Client: The target is a DUF3343 domain-containing protein from Clostridium intestinale, possibly just one domain of it.

Target sequence: MKIAYIVVFYSNSECLQLFKILKNKEFDISMIATPCTITAGCSRAIEFTENDLDKVIEEIKSNSIRIRNVYKRVINGKSLRYVLVKI

My starting binder is a nanobody: QVQLVESGGGLVQAGGSLRLSCAASGSIFNIYDMGWYRQAPGKERELVAAIYFLDITEYADSVKGRFTISRDNAKNTVYLQMNSLKPEDTAVYYCNFKGVDEDGPRITEYSYWGKGTPVTVSS

Co-folded model of the target and the binder:
Amino acid sequence: MKIAYIVVFYSNSECLQLFKILKNKEFDISMIATPCTITAGCSRAIEFTENDLDKVIEEIKSNSIRIRNVYKRVINGKSLRYVLVKI
Amino acid sequence: QVQLVESGGGLVQAGGSLRLSCAASGSIFNIYDMGWYRQAPGKERELVAAIYFLDITEYADSVKGRFTISRDNAKNTVYLQMNSLKPEDTAVYYCNFKGVDEDGPRITEYSYWGKGTPVTVSS
């Protein structure tokens, strides 16, 4: 079972802002298209590993970056689903 | 069907205060954003204040330092404390909740609007 997290944004500029911060701090992140199954429209998102959730949340808070929401991506064999992260 | 219900509006003298509340009438789940918007006659609806993920807030420049957004997630309620009111704050105020429906295997985002509460600030 593979677990990752996806940060979804209102604007690409906010996405790029967080991406730069996390890259400069050497987080293992990828920029992806927001998955169509989330129905969030055509936007960019940031994917990161499950072990970094608390650290990424801390960076979002400390830099006061507006985000739309965070989803947990769960891949179990051929099954894929997203779950809203509630904080 | 979910409806958002604003309360706390009315007529107030300039320099006064009002506290707006907005709560859902019905079952609503997985709210991630709450906000307040306003619309004066002949003008476009504008953001007043929003509260986002991790309680990160945004305010229109015209209300910073005077208005405070807060929420009670247990009650699915958002508040707007409006202090030092000015005639320019006269408008109909609307609340907005955004969230996700997780009924079944798909996630569908929703955006619900209140019907509005009038606020009039007299000079």

What site are we discussing?

Consultant: A surface combining a helix around target I57 to K61, strands around R68 and Y82, and neighbouring loops. Both chains are numbered sequentially, without an antibody scheme. Every structure and binding outcome here is a computational prediction, not a measurement.

Client: The starting binder is our first parent sequence. With V100->W and I107->F in CDR3, is it predicted to bind more tightly?

Consultant: No, less tightly. Neither version settles into a reliable pose, so contacts cannot explain why these aromatic side chains fare worse. The parent sequence stays.

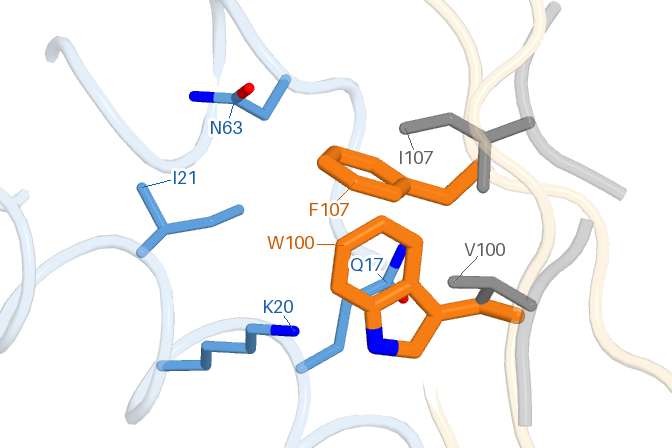
V100->W and I107->F near target Q17, K20, I21 and N63, with the old binder overlaid on the new pose, old side chains gray, new ones orange and target residues blue. The close-ups each come from a single predicted structure, whose polar contacts are dashed; the text follows the consensus of the predictions, so the two can differ.

Client: Any binding penalty from F53->Y in CDR2 with G99->A in CDR3?

Consultant: None; the prediction is a bonus, and a defined pose appears. Binder Y53 rests against target I67, V70 and I87 and hydrogen-bonds to the V85 backbone. Binder A99 makes no lasting contact but might stiffen its loop, so either change could matter. Both enter the parent sequence.

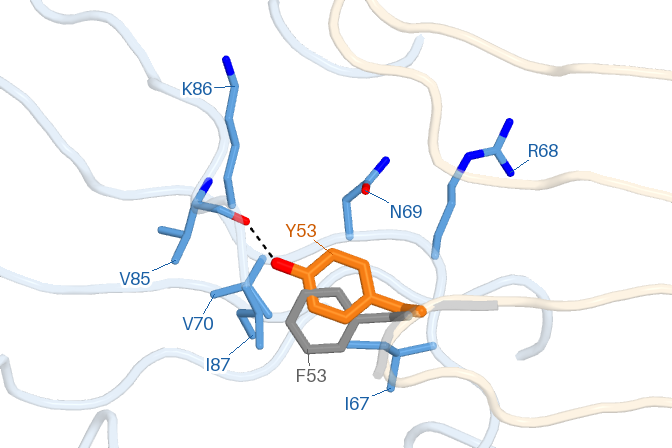
F53->Y beside target I67, V70, V85 and I87.

Client: Do D33->N in CDR1 and Y53->L render the binder less effective?

Consultant: No, far more effective in the model. Binder L53 gives up tyrosine's hydrogen bond and lies against target I67, N69 and I87, a largely greasy patch that plausibly suits leucine. Binder N33 only grazes target Y10, where aspartate made a hydrogen bond, while binder Y32 gains contact with target R68. The credit cannot be divided, and both changes carry forward.

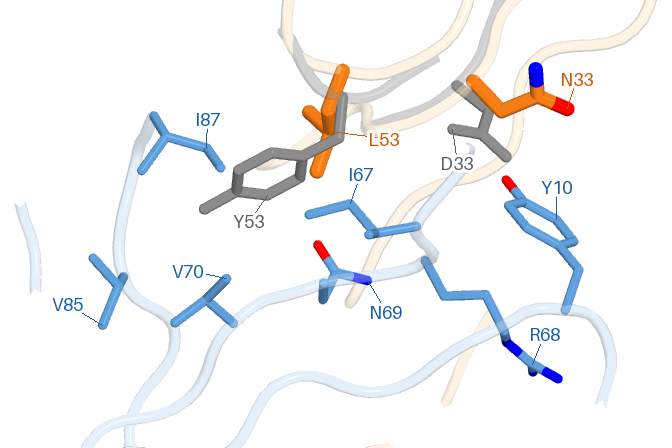
Y53->L and D33->N with target Y10, I67, N69 and I87.

Client: Does E58->D in CDR2 with E102->P in CDR3 improve binding?

Consultant: No, predicted binding is much worse, with no dependable pose. In the parent sequence, which we keep, E58 forms a salt bridge with target R66, and E102 touches target L84 and hydrogen-bonds to its backbone. Aspartate has less reach, while proline restricts the loop and lacks a backbone NH.

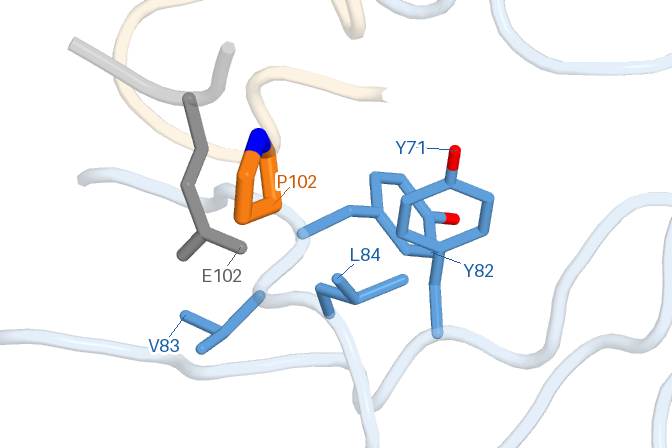
E102->P, overlaid on the earlier pose, near target Y71, Y82, V83 and L84.

Client: Are N30->A in CDR1 and E109->Y in CDR3 likely to be harmful?

Consultant: Yes, likely very harmful, and the pose becomes uncertain. Binder N30 normally leans on target L84, and binder E109 pairs with the positive charge of target R68. Alanine offers less surface and tyrosine no charge, so either could be responsible. Neither is kept.

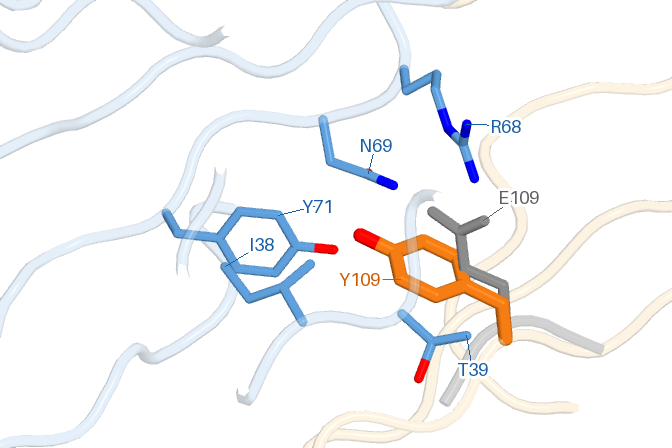
E109->Y, overlaid on the earlier pose, near target I38, T39, R68 and Y71.

Client: If the binder carried L54->Y and I56->T in CDR2, would binding get stronger?

Consultant: No, it is predicted to weaken sharply and lose its clear pose. Binder L54 nestles among target I57, I60, K61 and I87, and binder I56 covers target S64 and I65. Tyrosine may crowd that hydrophobic hollow, while threonine supplies less nonpolar surface. The parent sequence stands.

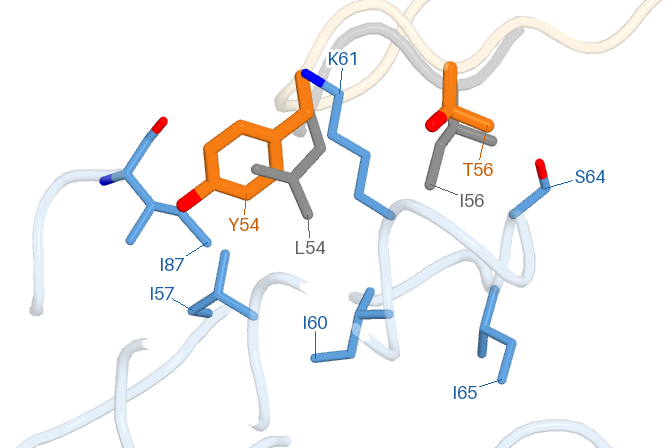
L54->Y and I56->T, overlaid on the earlier pose, with target I57, I60, K61, S64, I65 and I87.

Client: Does a variant with E58->D and, in CDR3, P105->Q bind more tightly than the parent sequence?

Consultant: No, about as tightly in the prediction, so it is not adopted. Binder D58 loses the bridge to target R66. Binder Q105 reaches target R81, whereas proline only brushed T37, and binder N33 gains a hydrogen bond to target Y10. The bridge seems dispensable here, which casts suspicion on E102->P in the earlier trial, although these new contacts may be compensating.

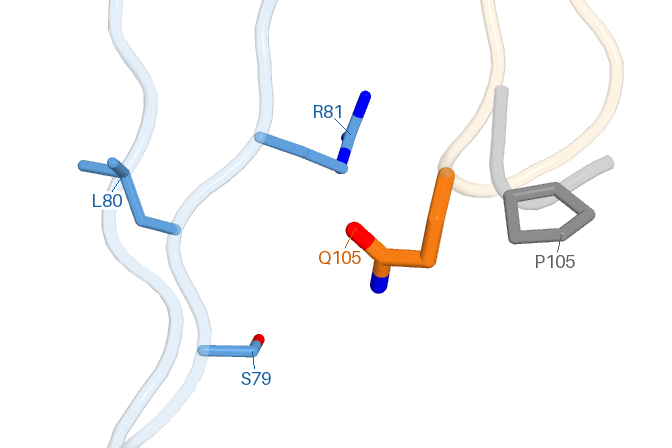
P105->Q beside target S79, L80 and R81.

Client: Any binding penalty from L53->W with I56->V?

Consultant: Yes, a large predicted penalty, and no convincing pose remains. Tryptophan may be too bulky where leucine meets target I67, N69 and I87, and valine has one carbon fewer to lay against target S64 and I65. We keep neither.

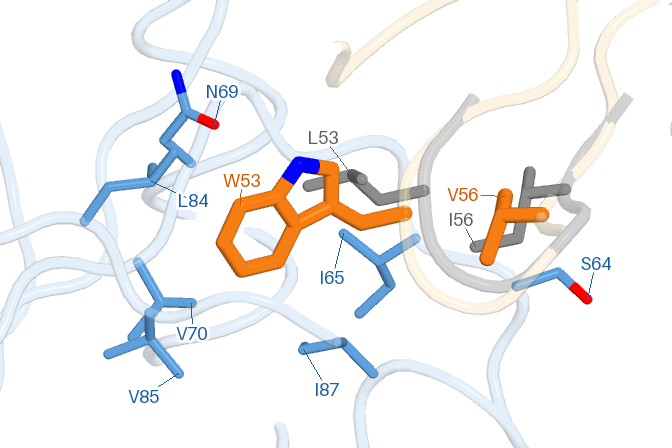
L53->W and I56->V with target S64, I65, N69, V70 and I87.

Client: Do Y32->R in CDR1 and Y52->V in CDR2 make the binder less effective?

Consultant: Yes, far less effective by prediction, with the pose unresolved. Binder Y32 lies against target R68 and N69, while binder Y52 contacts target Y10 and R66 and hydrogen-bonds to R66. Flat rings suit the faces of arginine and tyrosine, and this pair removes both rings. The parent sequence is unchanged.

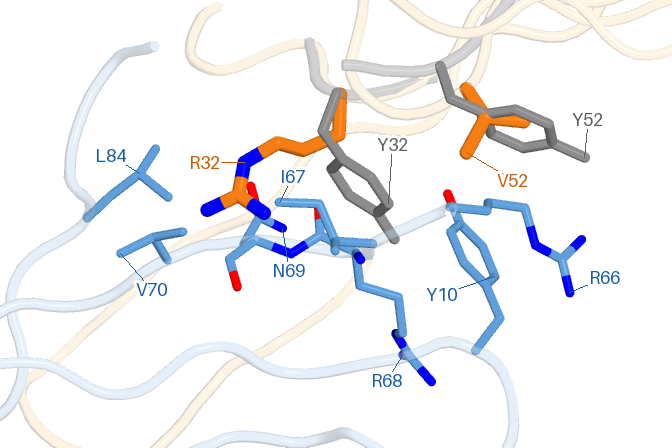
Y32->R and Y52->V, overlaid on the earlier pose, with target Y10, R66, R68 and N69.

Client: Does Y32->G with L54->I improve binding?

Consultant: No, modelled binding is far worse and the placement unreliable. Glycine leaves no side chain to meet target R68 and N69. Isoleucine branches closer to the backbone than leucine and may fit poorly between target I57, I60 and I87, but this trial cannot separate the two effects. Both are dropped.

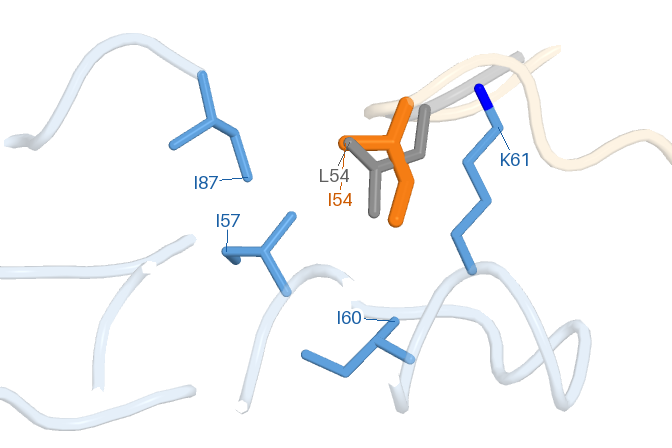
L54->I among target I57, I60, K61 and I87.

Client: Is Y32->R with R106->I in CDR3 likely to be harmful?

Consultant: Yes, likely harmful, so the parent sequence stays. Binder R32 hydrogen-bonds to target N69 and touches L84 but leaves R68, perhaps through charge repulsion. Binder I106, like the arginine before it, only skims target T37, and binder N33 gains a hydrogen bond to target Y10. The pose survives with R32, suggesting that Y52->V contributed to its earlier loss.

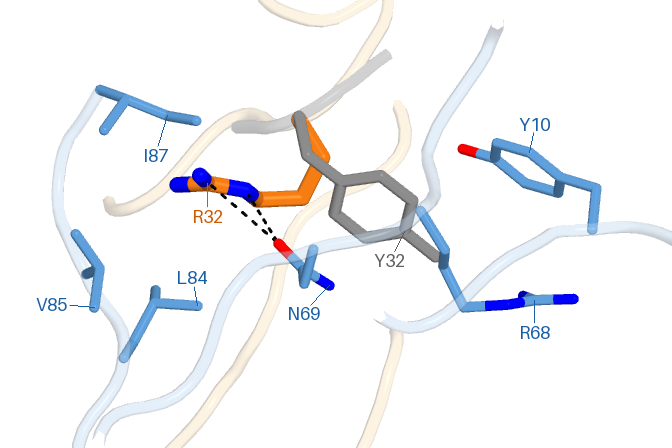
Y32->R near target R68, N69 and L84.

Client: With E58->Q and, in CDR3, V100->L, would binding get stronger?

Consultant: No, it is expected to weaken greatly, without a trustworthy pose. Glutamine removes the charge facing target R66, though the aspartate variant managed without that bridge. Binder V100 sits lightly against target N69, Y71 and L84, where leucine might lack room. The cause remains open, and neither change stays.

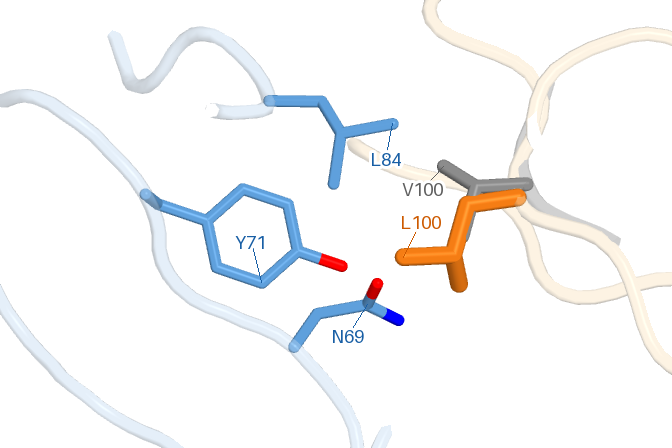
V100->L, overlaid on the earlier pose, near target N69, Y71 and L84.

Client: Does the variant with F29->S in CDR1 and R106->V bind more tightly?

Consultant: Yes, more tightly in the model. Binder V106 settles against target T37, whereas arginine only brushed C36, T37 and T39. A compact side chain may fit this loop better. Binder position 29 has no persistent contact either way, but serine could help indirectly. Both changes join the parent sequence.

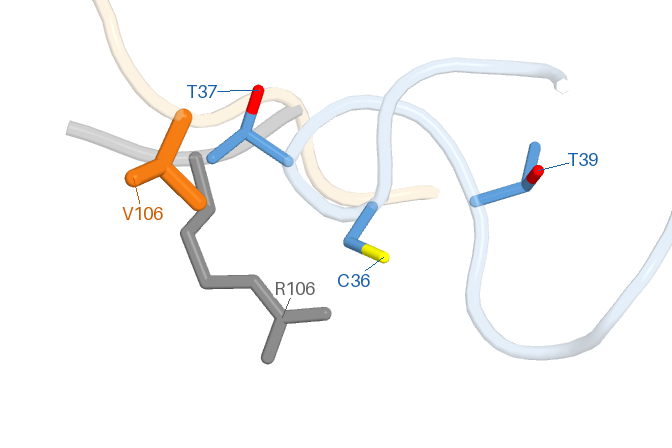
R106->V beside target C36, T37 and T39.

Client: Any binding penalty from P105->E and Y110->I in CDR3?

Consultant: None predicted, and no bonus either. Binder E105 meets target R81 more firmly than proline did, and binder position 110 stays out of contact. Elsewhere, binder E102 gains contact with target L84, but binder L53 loses target N69, and binder I107 loses target I38 and its backbone bond to T37. Gains and losses may cancel, and we retain the parent sequence.

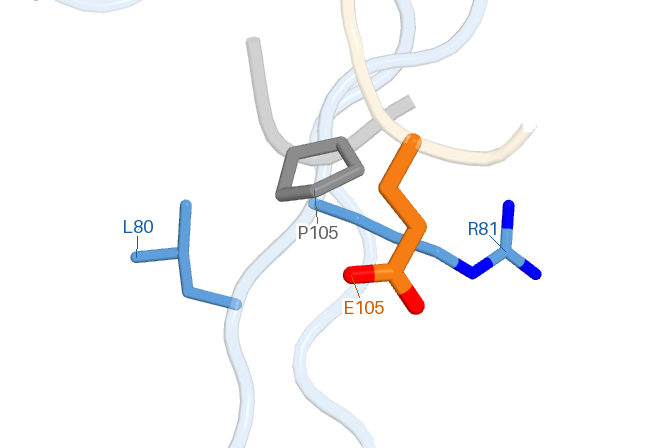
P105->E beside target L80 and R81.

Client: Do D101->R and D103->S in CDR3 render the binder less effective?

Consultant: Yes, less effective in the prediction. Binder D103 has a salt bridge with target R81 and contact with V83, and serine keeps neither. Binder R101 also loses aspartate's faint touch on target L84. Making this loop more positive probably suits the basic surface poorly, so both are discarded.

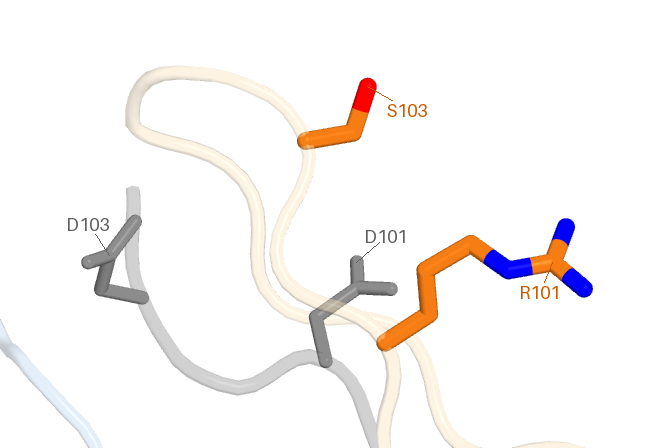
D101->R and D103->S, with the old binder overlaid on the new pose and no target residue close enough to draw.

Client: Do Y32->V and I107->V improve binding?

Consultant: No, they make predicted binding worse. Binder V32 retains target N69 but loses R68. Binder V107 keeps the backbone bond to target T37 and contacts with I38 and Y71, but no longer reaches Y82. Binder L53 also loses target N69, while binder E102 gains target L84. Both valines seem too short, and neither carries forward.

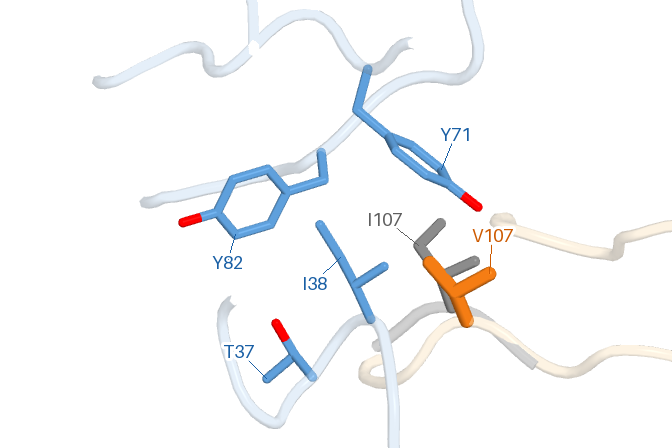
I107->V with target T37, I38, Y71 and Y82.

Client: Are Y52->H and I107->N likely to be harmful?

Consultant: Yes, likely very harmful, despite new hydrogen bonds. Binder H52 still touches target Y10 and R66 but shifts its hydrogen bond from R66 to Y10. Binder N107 keeps target T37 and Y71 and bonds to the Y82 backbone, yet loses packing against I38 and Y82. Polar bonds, and closer contact between binder E58 and target R66, apparently cannot replace the lost fit. The parent sequence stays.

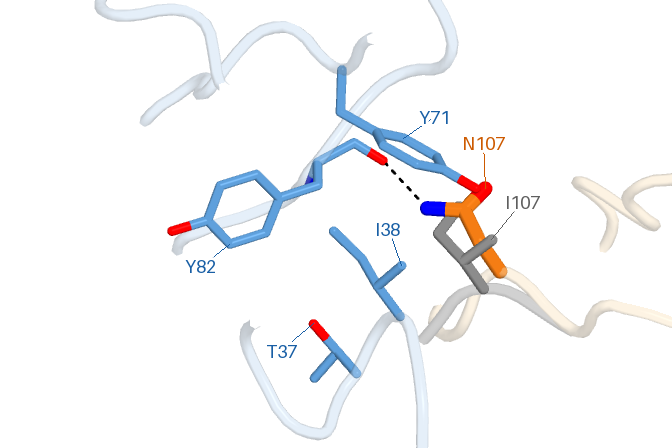
I107->N with target T37, I38, Y71 and Y82.

Client: If the binder carried Y52->L and L54->N, would binding get stronger?

Consultant: No, it would weaken markedly in the model, leaving no clear pose. Leucine lacks the ring and hydroxyl that binder Y52 presents to target Y10 and R66. Asparagine puts a polar amide into the hollow lined by target I57, I60 and I87. Neither is adopted.

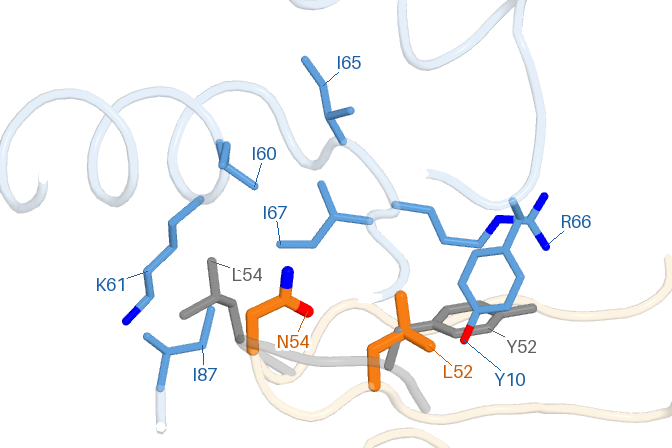
Y52->L and L54->N, overlaid on the earlier pose, with target Y10, I60, K61, R66 and I87.

Client: Which design is best overall?

Consultant: The one carrying F29->S, D33->N, F53->L, G99->A and R106->V. It is predicted to bind far better than the start, with a confidently modelled interface.

Final sequence: QVQLVESGGGLVQAGGSLRLSCAASGSISNIYNMGWYRQAPGKERELVAAIYLLDITEYADSVKGRFTISRDNAKNTVYLQMNSLKPEDTAVYYCNFKAVDEDGPVITEYSYWGKGTPVTVSS

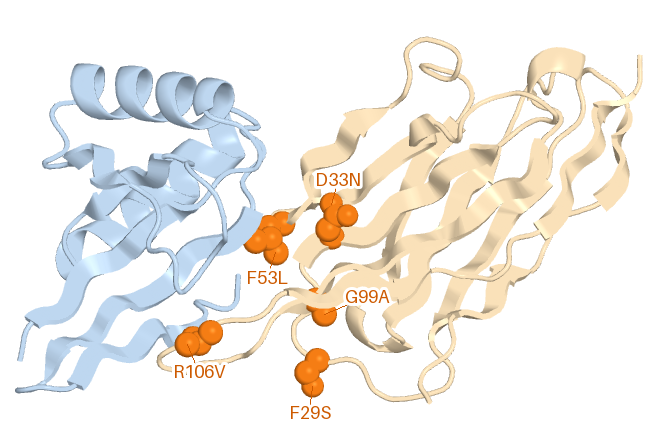
The whole final complex, with the target pale blue, the binder pale orange and side chains that differ from the start as orange spheres.

Client: What does this target want from a binder?

Consultant: The predictions favor hydrophobic packing flanked by acidic residues, though paired changes leave individual roles uncertain. In CDR2, they favor leucines at 53 and 54 against target I67, I87 and the helix, with isoleucine at 56 over target I65. Binder tyrosines 32 and 52 suit target R68 and R66, and binder N33 hydrogen-bonds to target Y10.

In CDR3, they favor valine at 106 against target T37 and isoleucine at 107 against target I38, Y71 and Y82. Binder E102, G104 and I107 make backbone bonds to target L84, Y82 and T37, respectively. Binder E102, D103 and E109 pair with target K86, R81 and R68, while the bridge from binder E58 to target R66 appears more negotiable. Binder positions 105 and 110 seem tolerant.

The predictions argue against proline at binder position 102, bulky rings at 53 or 54, polar replacements at 54 or 107, trimming 56 or 107, replacing either interface tyrosine, and stripping negative charge from CDR3.